The target is Glutathione S transferase O2, isoform A, from the melanogaster group.

Target sequence: MALPQKHFKRGSTKPELPEDGVPRFFSMAFCPFSHRVRLMLAAKHIEHHKIYVDLIEKPEWYKDFSPLGKVPALQLTGVKDQPTLVESLIIAEYLDQQYPQTRLFPTDPLQKALDKILIERFAPVVSAIYPVLTCNPNAPKDAIPNFENALDVFEVELGKRGTPYFAGQHIGIVDYMIWPWFERFPSMKINTEQKYELDTKRFEKLLKWRDLMTQDEVVQKTALDVQLHAEFQKSKTLGNPQYDIAFKGTP

Starting minibinder sequence: DAMSREELREQIRRARRQRRVLRELRRDLDSAEARREVERAEEELLRFERRAERLAASGRSGSREIVEAARAADSLFSFILDTRGAFE

This is the structural model for those sequences.
């Protein structure tokens, strides 16, 4: 009846999914792009079915719902032909347009465009730190410096805006779209030999912003503990990805 | 430094798990080129595994050379996961 809290694997039976007009959210619990969609769904109070898939041993039936086999995927069972939306930022913008009562994008077209540009500028941050964050033993020697240089853009921009959040006095789309990686960054203190963490003087504004974000109810509802992030990332590198540790301590 | 017999056994177990992960990943790849890339990585991991097995069986401790090979094997595995196992 209730969908299980486990990542479906190759060889699993396709579950009986309700045909009830409630969206189906296909994800992997530790995926930061899926995390973006979790934040949107939580912020907008959107009821949804949760289906978790193993990204290494994907179930054979998953491509029936998401032909490219990727996560996040949001299937709109209440829409004709039950289309599946893919790409985290496309899903986020769709949800914001469909649920305007809890609008997260600016209504002003120029401010919306500038926020979308800023989100795009986060991609270099992710690319630069990804090998370190995922425990690649051959991470480039300049990965951390490059990450810090890319992250400077966000420290400067927050200062220029002069607001507690990137969106202003209240949390908004930029804050939620970059948050998944900030939740993960402290795992580098656990998993790197140098116990890397962000410099408190260089990133003073971002770290103050991070503290505010951890107080947000939506962030708290969607959070996984940093120890779980660190454990998962290490398990992948060791050839034994442990997806279901996300559900430790849940009934 | 050198690698103990117990560390060699752990590296052998790790390489076996990594090859299994790559085989599962390969099954979902649509491109023949992508599948061949992953197959070549599986072969490299197997070569490392067999080398580590021979050292463990001989009773010798691992040299710096086998430590470097183990790191290369881990790096190859992580590279394939990063490029072929990525999300959106």
């Amino acid at each position: 009846m209730a969908l299980p809290q486990k990542h479906f694997k190759r060889g699993s039976t396709k579950p009986e999914l309700p045909e009830d007009g409630v969206p189906r959210f296909f994800s992997m619990a530790f995926c930061p792009f899926s995390h973006r969609v979790r934040l949107m769904l939580a912020a907008k109070h959107i009821e949804h079915h949760k289906i978790y898939v193993d990204l290494i041993e994907k179930p054979e039936w998953y491509k029936d719902f998401s032909p490219l086999g990727k996560v996040p995927a949001l299937q709109l069972t209440g829409v004709k032909d039950q289309p599946t939306l893919v790409e985290s930022l496309i899903i986020a913008e769709y949800l914001d347009q469909q649920y305007p009562q809890t609008r997260l994008f600016p209504t002003d077209p120029l401010q919306k465009a500038l926020d979308k540009i800023l989100i795009e500028r986060f991609a270099p941050v992710v690319s630069a730190i990804y090998p370190v964050l995922t425990c690649n033993p051959n991470a480039p020697k300049d990965a951390i410096p490059n990450f810090e240089n890319a992250l400077d853009v966000f420290e400067v921009e927050l200062g220029k805006r002069g607001t507690p959040y990137f969106a202003g006095q209240h949390i908004g789309i930029v804050d939620y779209m970059i948050w998944p990686w900030f939740e993960r960054f402290p795992s580098m203190k656990i998993n790197t030999e140098q116990k890397y963490e962000l410099d408190t003087k260089r990133f003073e504004k971002l770290l103050k912003w991070r503290d505010l974000m951890t107080q947000d109810e939506v962030v708290q509802k969607t959070a996984l503990d940093v120890q779980l992030h660190a454990e998962f990332q290490k398990s992948k590198t060791l050839g034994n990805p442990q997806y279901d540790i996300a559900f430790k301590g849940t009934p | 430094d050198a690698m103990s017999r117990e560390e060699l056994r752990e590296q052998i177990r790790r390489a076996r798990r990594q090859r299994r992960v790559l085989r599962e990943l390969r099954r979902d790849l649509d491109s023949a080129e992508a599948r061949r890339e992953v197959e070549r990585a599986e072969e490299e991991l197997l070569r490392f595994e067999r080398r580590a097995e021979r050292l463990a069986a001989s009773g010798r401790s691992g040299s710096r050379e086998i430590v470097e090979a183990a790191r290369a094997a881990d790096s190859l595995f992580s590279f394939i996961l990063d490029t072929r196992g990525a999300f959106e």

All structures here are predicted, and every shift in binding is a computational model's judgment of them, not a measurement.

## Design 1: G85T

Changing the binder's G85 to threonine ranks higher than the start, and this design becomes the running best. Glycine, in the C-terminal loop, has no lasting contact with the target, whereas threonine rests against target L55, probably covering some of its nonpolar surface. The binder's S75 and D82 also gain hydrogen bonds to target N136 and T134, respectively.

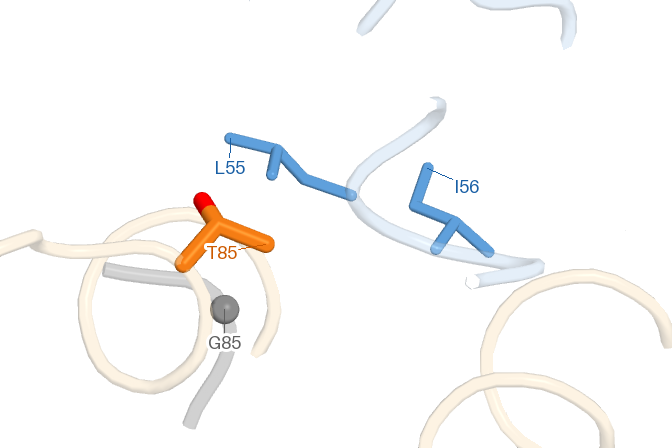
G85T, with the old side chain in gray, the new one in orange and target L55 and I56 in blue. Dashes in these pictures mark polar contacts in a single prediction; some don't hold up in repeat predictions, and the text doesn't count them.

## Design 2: V21Y

V21Y, in helix 1, ranks far lower than the running best. Valine sits among target I56, G239 and P241, while tyrosine keeps only I56. The binder shifts, and its R17 loses a hydrogen bond to the backbone of target L238, suggesting that the ring is too large here.

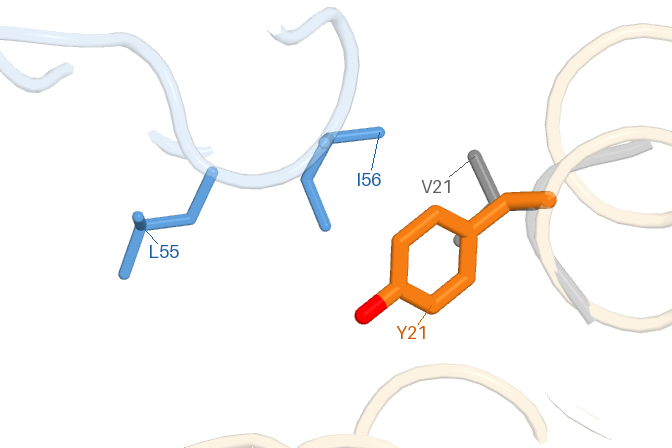
V21Y near target L55 and I56, with the old binder overlaid on the new pose.

## Design 3: E24L, R27N, D28F, E88V

Together, E24L, R27N and D28F in helix 1 and E88V at the C-terminus rank far lower. In the running best, binder E24 and D28 form salt bridges with target R10, and binder E88 forms one with target R36. The uncharged replacements cannot do this, but the variant is not placed reliably enough to show what they do instead.

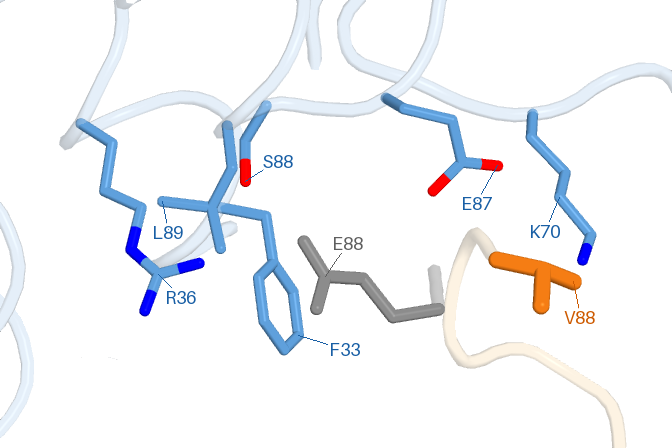
E88V overlaid on the earlier pose, near target F33, R36, E87 and S88.

## Design 4: E24Y

On its own, E24Y ranks far lower. Tyrosine lies against target R10, I56 and E57 but gives up glutamate's salt bridge and hydrogen bond with R10. Packing seems a poor substitute for a charged partner on this part of the target.

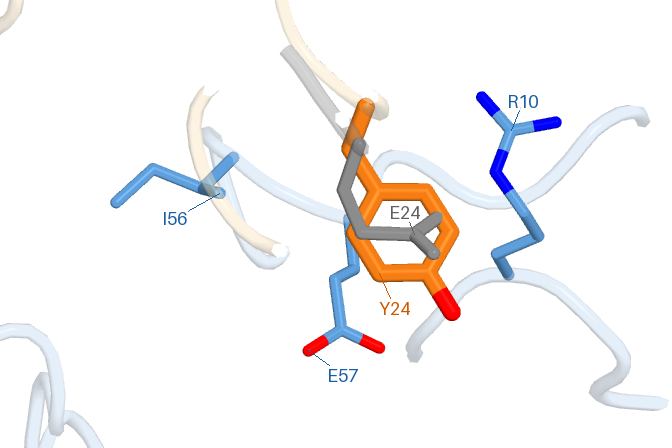
E24Y beside target R10, I56 and E57.

## Design 5: E24D, D30S, A72D, F87Y

The combination of E24D, D30S, A72D and F87Y ranks far lower. The shorter D24 no longer engages target R10, and S30, in the loop after helix 1, loses the salt bridge to target K63. Binder D72 finds no stable partner, and Y87 only grazes target F33. The whole binder also moves, so no single change can be blamed.

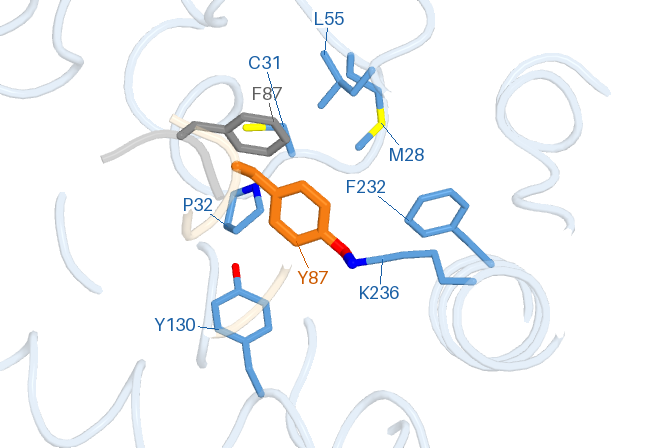
F87Y among target M28, C31, P32, L55 and Y130.

## Design 6: V21I, E24I, R27F, F87I

With V21I, E24I, R27F and F87I, the design ranks far lower. Binder I21 keeps valine's contacts, and I87 trades target F33 for C31, L55 and V71. Neither I24 nor F27 holds on to target R10, a plausible cause given the result of E24Y.

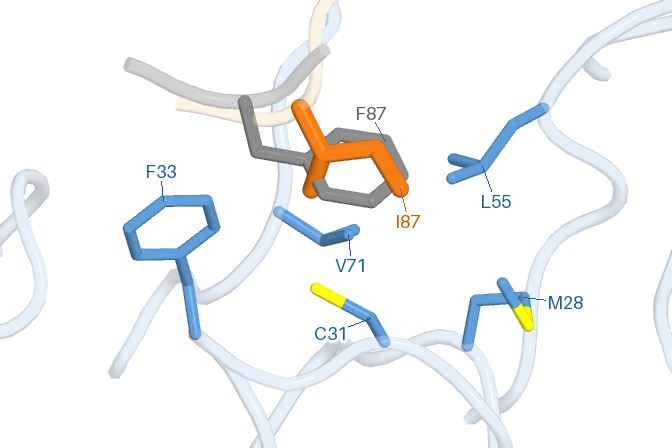
F87I among target C31, F33, L55 and V71.

## Design 7: E88L

E88L ranks far lower than the running best. The terminal glutamate lies against target F33, pairs with target R36 and hydrogen-bonds to target S88. Leucine merely brushes target F33, V126 and S127, apparently gaining too little to offset the lost polar bonds.

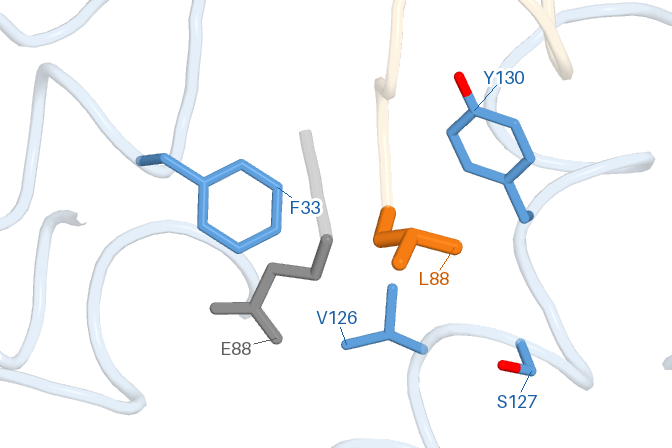
E88L near target F33, V126 and S127, with the old binder overlaid on the new pose.

## Design 8: R27Y, E88M

Pairing R27Y with E88M ranks lower. Tyrosine stays against target R10 while removing a positive charge from beside it. Methionine moves to target P32 and makes a backbone hydrogen bond with target Y130, leaving target R36 and S88 behind. That loss may outweigh any relief of repulsion.

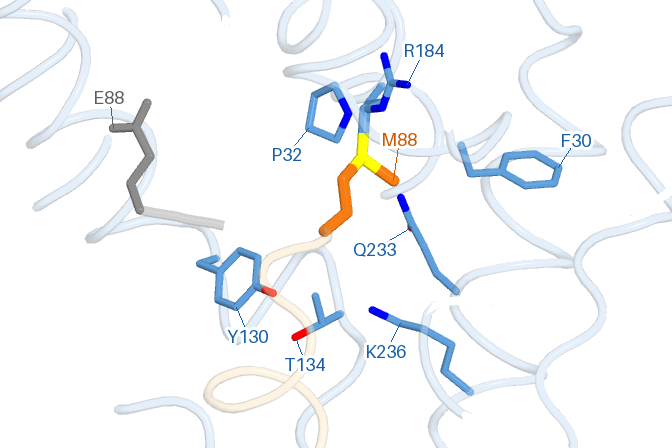
E88M near target P32 and Y130, with the old binder overlaid on the new pose.

## Design 9: E88R

E88R ranks about level with the running best and is not kept. The binder shifts and the salt bridge to target R36 disappears, but arginine stays against target F33 and makes backbone hydrogen bonds with target E87 and S88. One set of polar bonds appears to replace another.

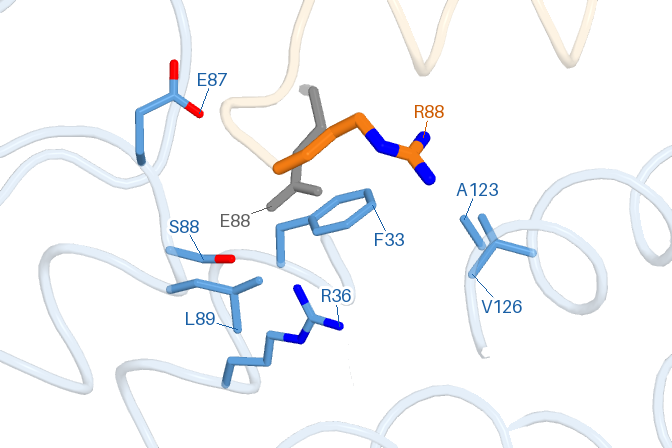
E88R among target F33, R36, E87 and S88.

## Design 10: S78L, F87Q

S78L with F87Q ranks higher, and both join G85T in the running best. On helix 3, serine touches only target N136, while leucine also reaches target K236 and T237, whose side-chain carbons can suit a nonpolar neighbor. Glutamine only skims target F33 and K70, though the adjacent binder E88 gains a backbone hydrogen bond with that lysine. Either change could account for the gain.

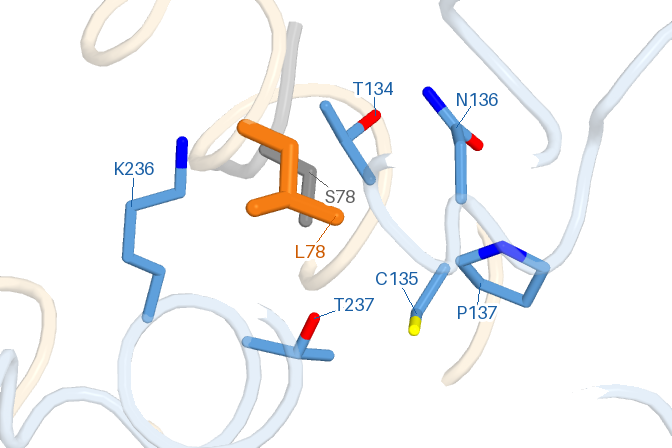
S78L beside target N136, K236 and T237.

## Design 11: E88W

E88W ranks far lower than the new running best. Tryptophan settles against target P32, Y130, L133, T134 and F232, abandoning glutamate's bonds with target R36, K70 and S88. Even broad packing does not seem to replace polar anchoring of the terminus.

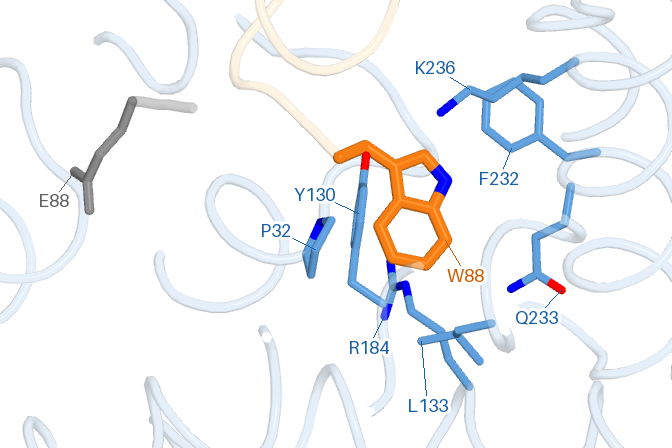
E88W near target P32, Y130, L133 and F232, with the old binder overlaid on the new pose.

## Design 12: Q11R, V67A, R71A, E88R

The set Q11R, V67A, R71A and E88R ranks higher, and all four are carried forward. Binder R88 forms backbone-to-backbone hydrogen bonds with target V71 and S88, and no longer presents an acidic side chain to target E87. On helix 3, A67 now meets target N138, while A71 exchanges arginine's contact with target P137 for glancing ones nearby. Binder position 11 has no lasting contact before or after. Since E88R alone makes little difference in design 9, the gain probably depends on the other changes or the newer background.

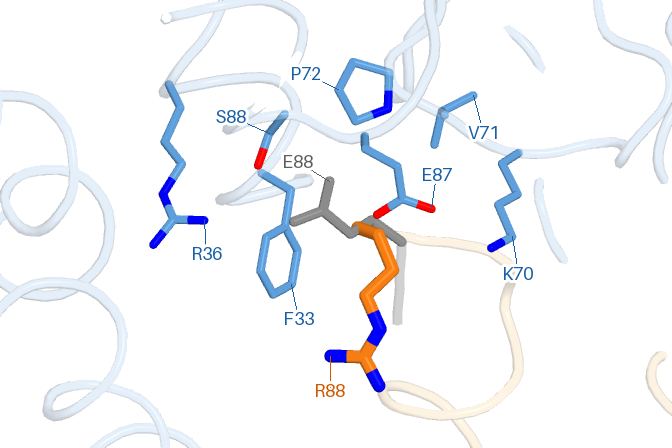
E88R beside target K70, V71, E87 and S88.

## Design 13: E24K, E49Q, S75I, F79I

Adding E24K, E49Q, S75I and F79I gives a design that ranks higher and takes over as the running best. Where serine makes only faint contact, I75 nestles against target Y130, P131, T134 and P140, a largely nonpolar patch suited to isoleucine. Binder K24 gives up target R10 but turns a like-charge encounter with target E57 into a salt bridge. Binder I79 stays on target Y130, and position 49, in helix 2, remains out of contact. S75I and E24K are the likeliest contributors, though neither is tested alone.

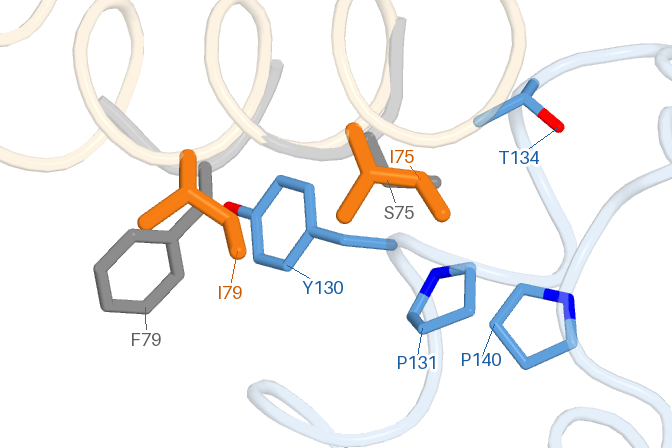
S75I and F79I with target Y130, P131, T134 and P140.

## Design 14: V21M, A67T, L78Y, R88V

V21M, A67T, L78Y and R88V together rank lower. Methionine leaves target I56 for P241, and threonine stays on target N138. Tyrosine adds packing and a hydrogen bond to target K236, but binder I75 loses its contact with target Y130, and binder D82 its hydrogen bond there. Valine retains the terminal backbone bonds without the salt bridge that R88 now makes to target E87. These losses may exceed what tyrosine adds.

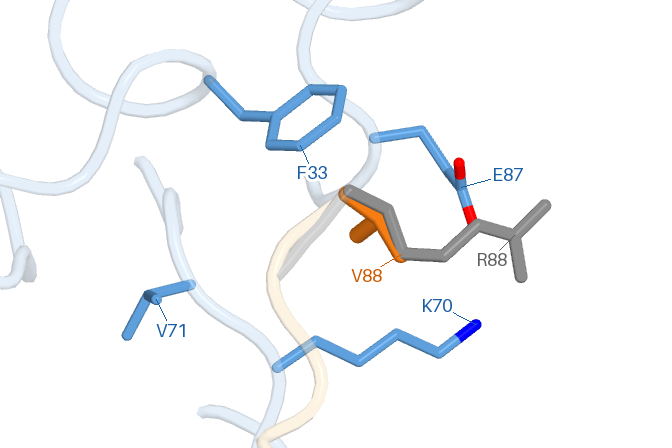
R88V among target F33, K70, V71 and E87.

## Design 15: R11N, R17T, L25Y, A70Y

The design carrying R11N, R17T, L25Y and A70Y ranks far lower. Threonine still touches target G239 but lacks arginine's hydrogen bond to the backbone of target L238. Binder Y25 leans on target I56 as K24 loses that contact, Y70 hardly reaches target N136, and N11 has no partner. Shortening R17 is one possible cause, but the contacts do not single it out.

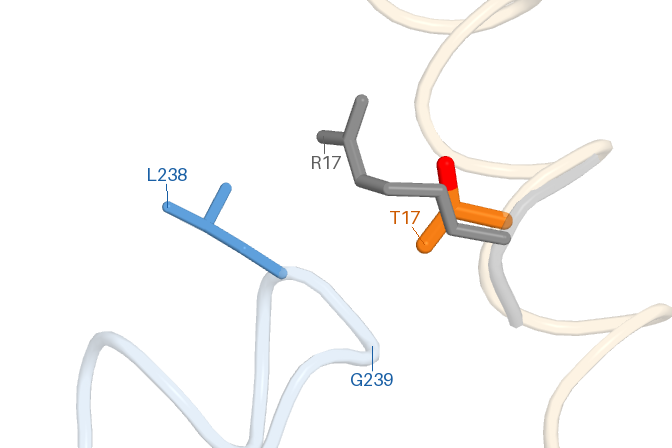
R17T beside target L238 and G239.

## Design 16: K24R, R64K

K24R with R64K leaves the ranking essentially unchanged, so the running best stands. Arginine reproduces lysine's contact with target I56 and salt bridge with target E57, suggesting that either long basic residue serves. On helix 3, K64 no longer lies near the like charge of target K141, with no evident benefit.

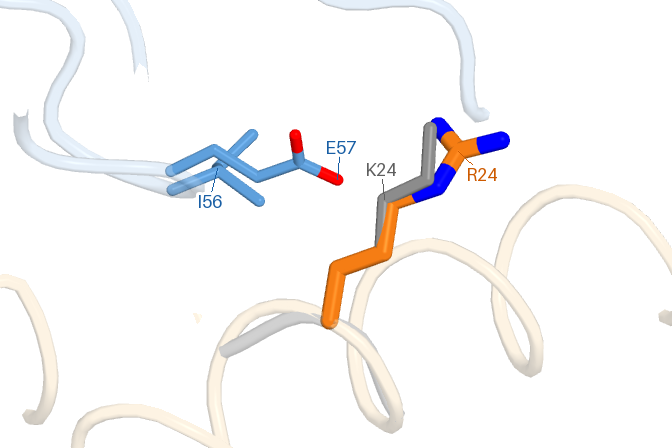
K24R beside target I56 and E57.

## Design 17: I75F

I75F ranks lower. Phenylalanine keeps target P131 and P140 but loses Y130 and T134, and binder A67 parts from target N138. Both side chains are hydrophobic, so the patch probably prefers isoleucine's compact, branched shape.

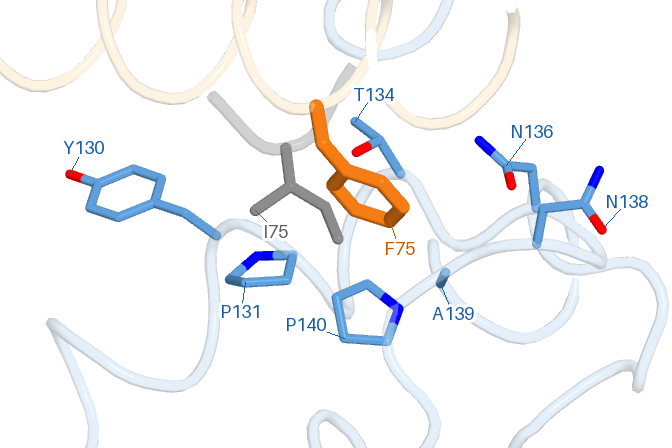
I75F among target Y130, P131, T134 and P140.

## What the predictions favor

Design 13 is the best overall and ranks far higher than the start, with a confidently predicted interface. It carries Q11R, E24K, E49Q, V67A, R71A, S75I, S78L, F79I, G85T, F87Q and E88R.

Final sequence: DAMSREELRERIRRARRQRRVLRKLRRDLDSAEARREVERAEEELLRFQRRAERLAASGRSGSREIAEAAAAADILFLIILDTRTAQR

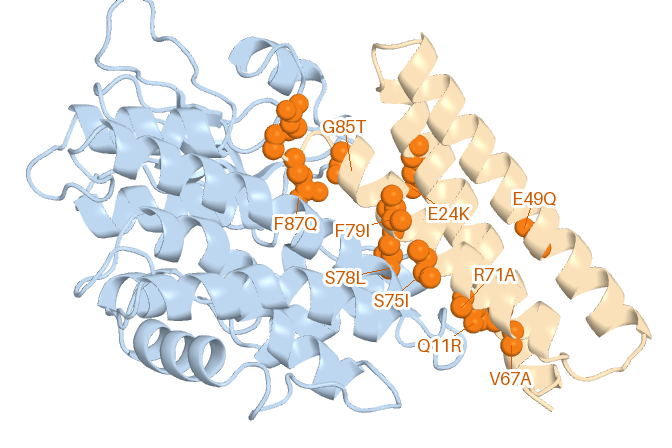
The final complex, with the target in pale blue, the binder in pale orange and side chains that differ from the start as orange spheres.

On binder helix 1, the predictions favor a compact V21 against target I56 and a long, charged residue at position 24 that pairs with target R10 or E57. The best design also retains R17 on the backbone of target L238, and salt bridges from D28 and D30 to target R10 and K63.

On helix 3, they favor aliphatic side chains at positions 75, 78 and 79 around target Y130, with binder D82 supplying a hydrogen bond, although those three changes all arrive alongside others. In the binder's terminal loop, they favor T85 against target L55 and a charged residue at position 88 that bonds near target E87 and S88.

The changes to avoid are aromatic rings at binder positions 21, 24 and 75 and hydrophobic residues at position 88. For predicted binding, close-fitting side chains and intact polar bonds appear to count for more than added bulk.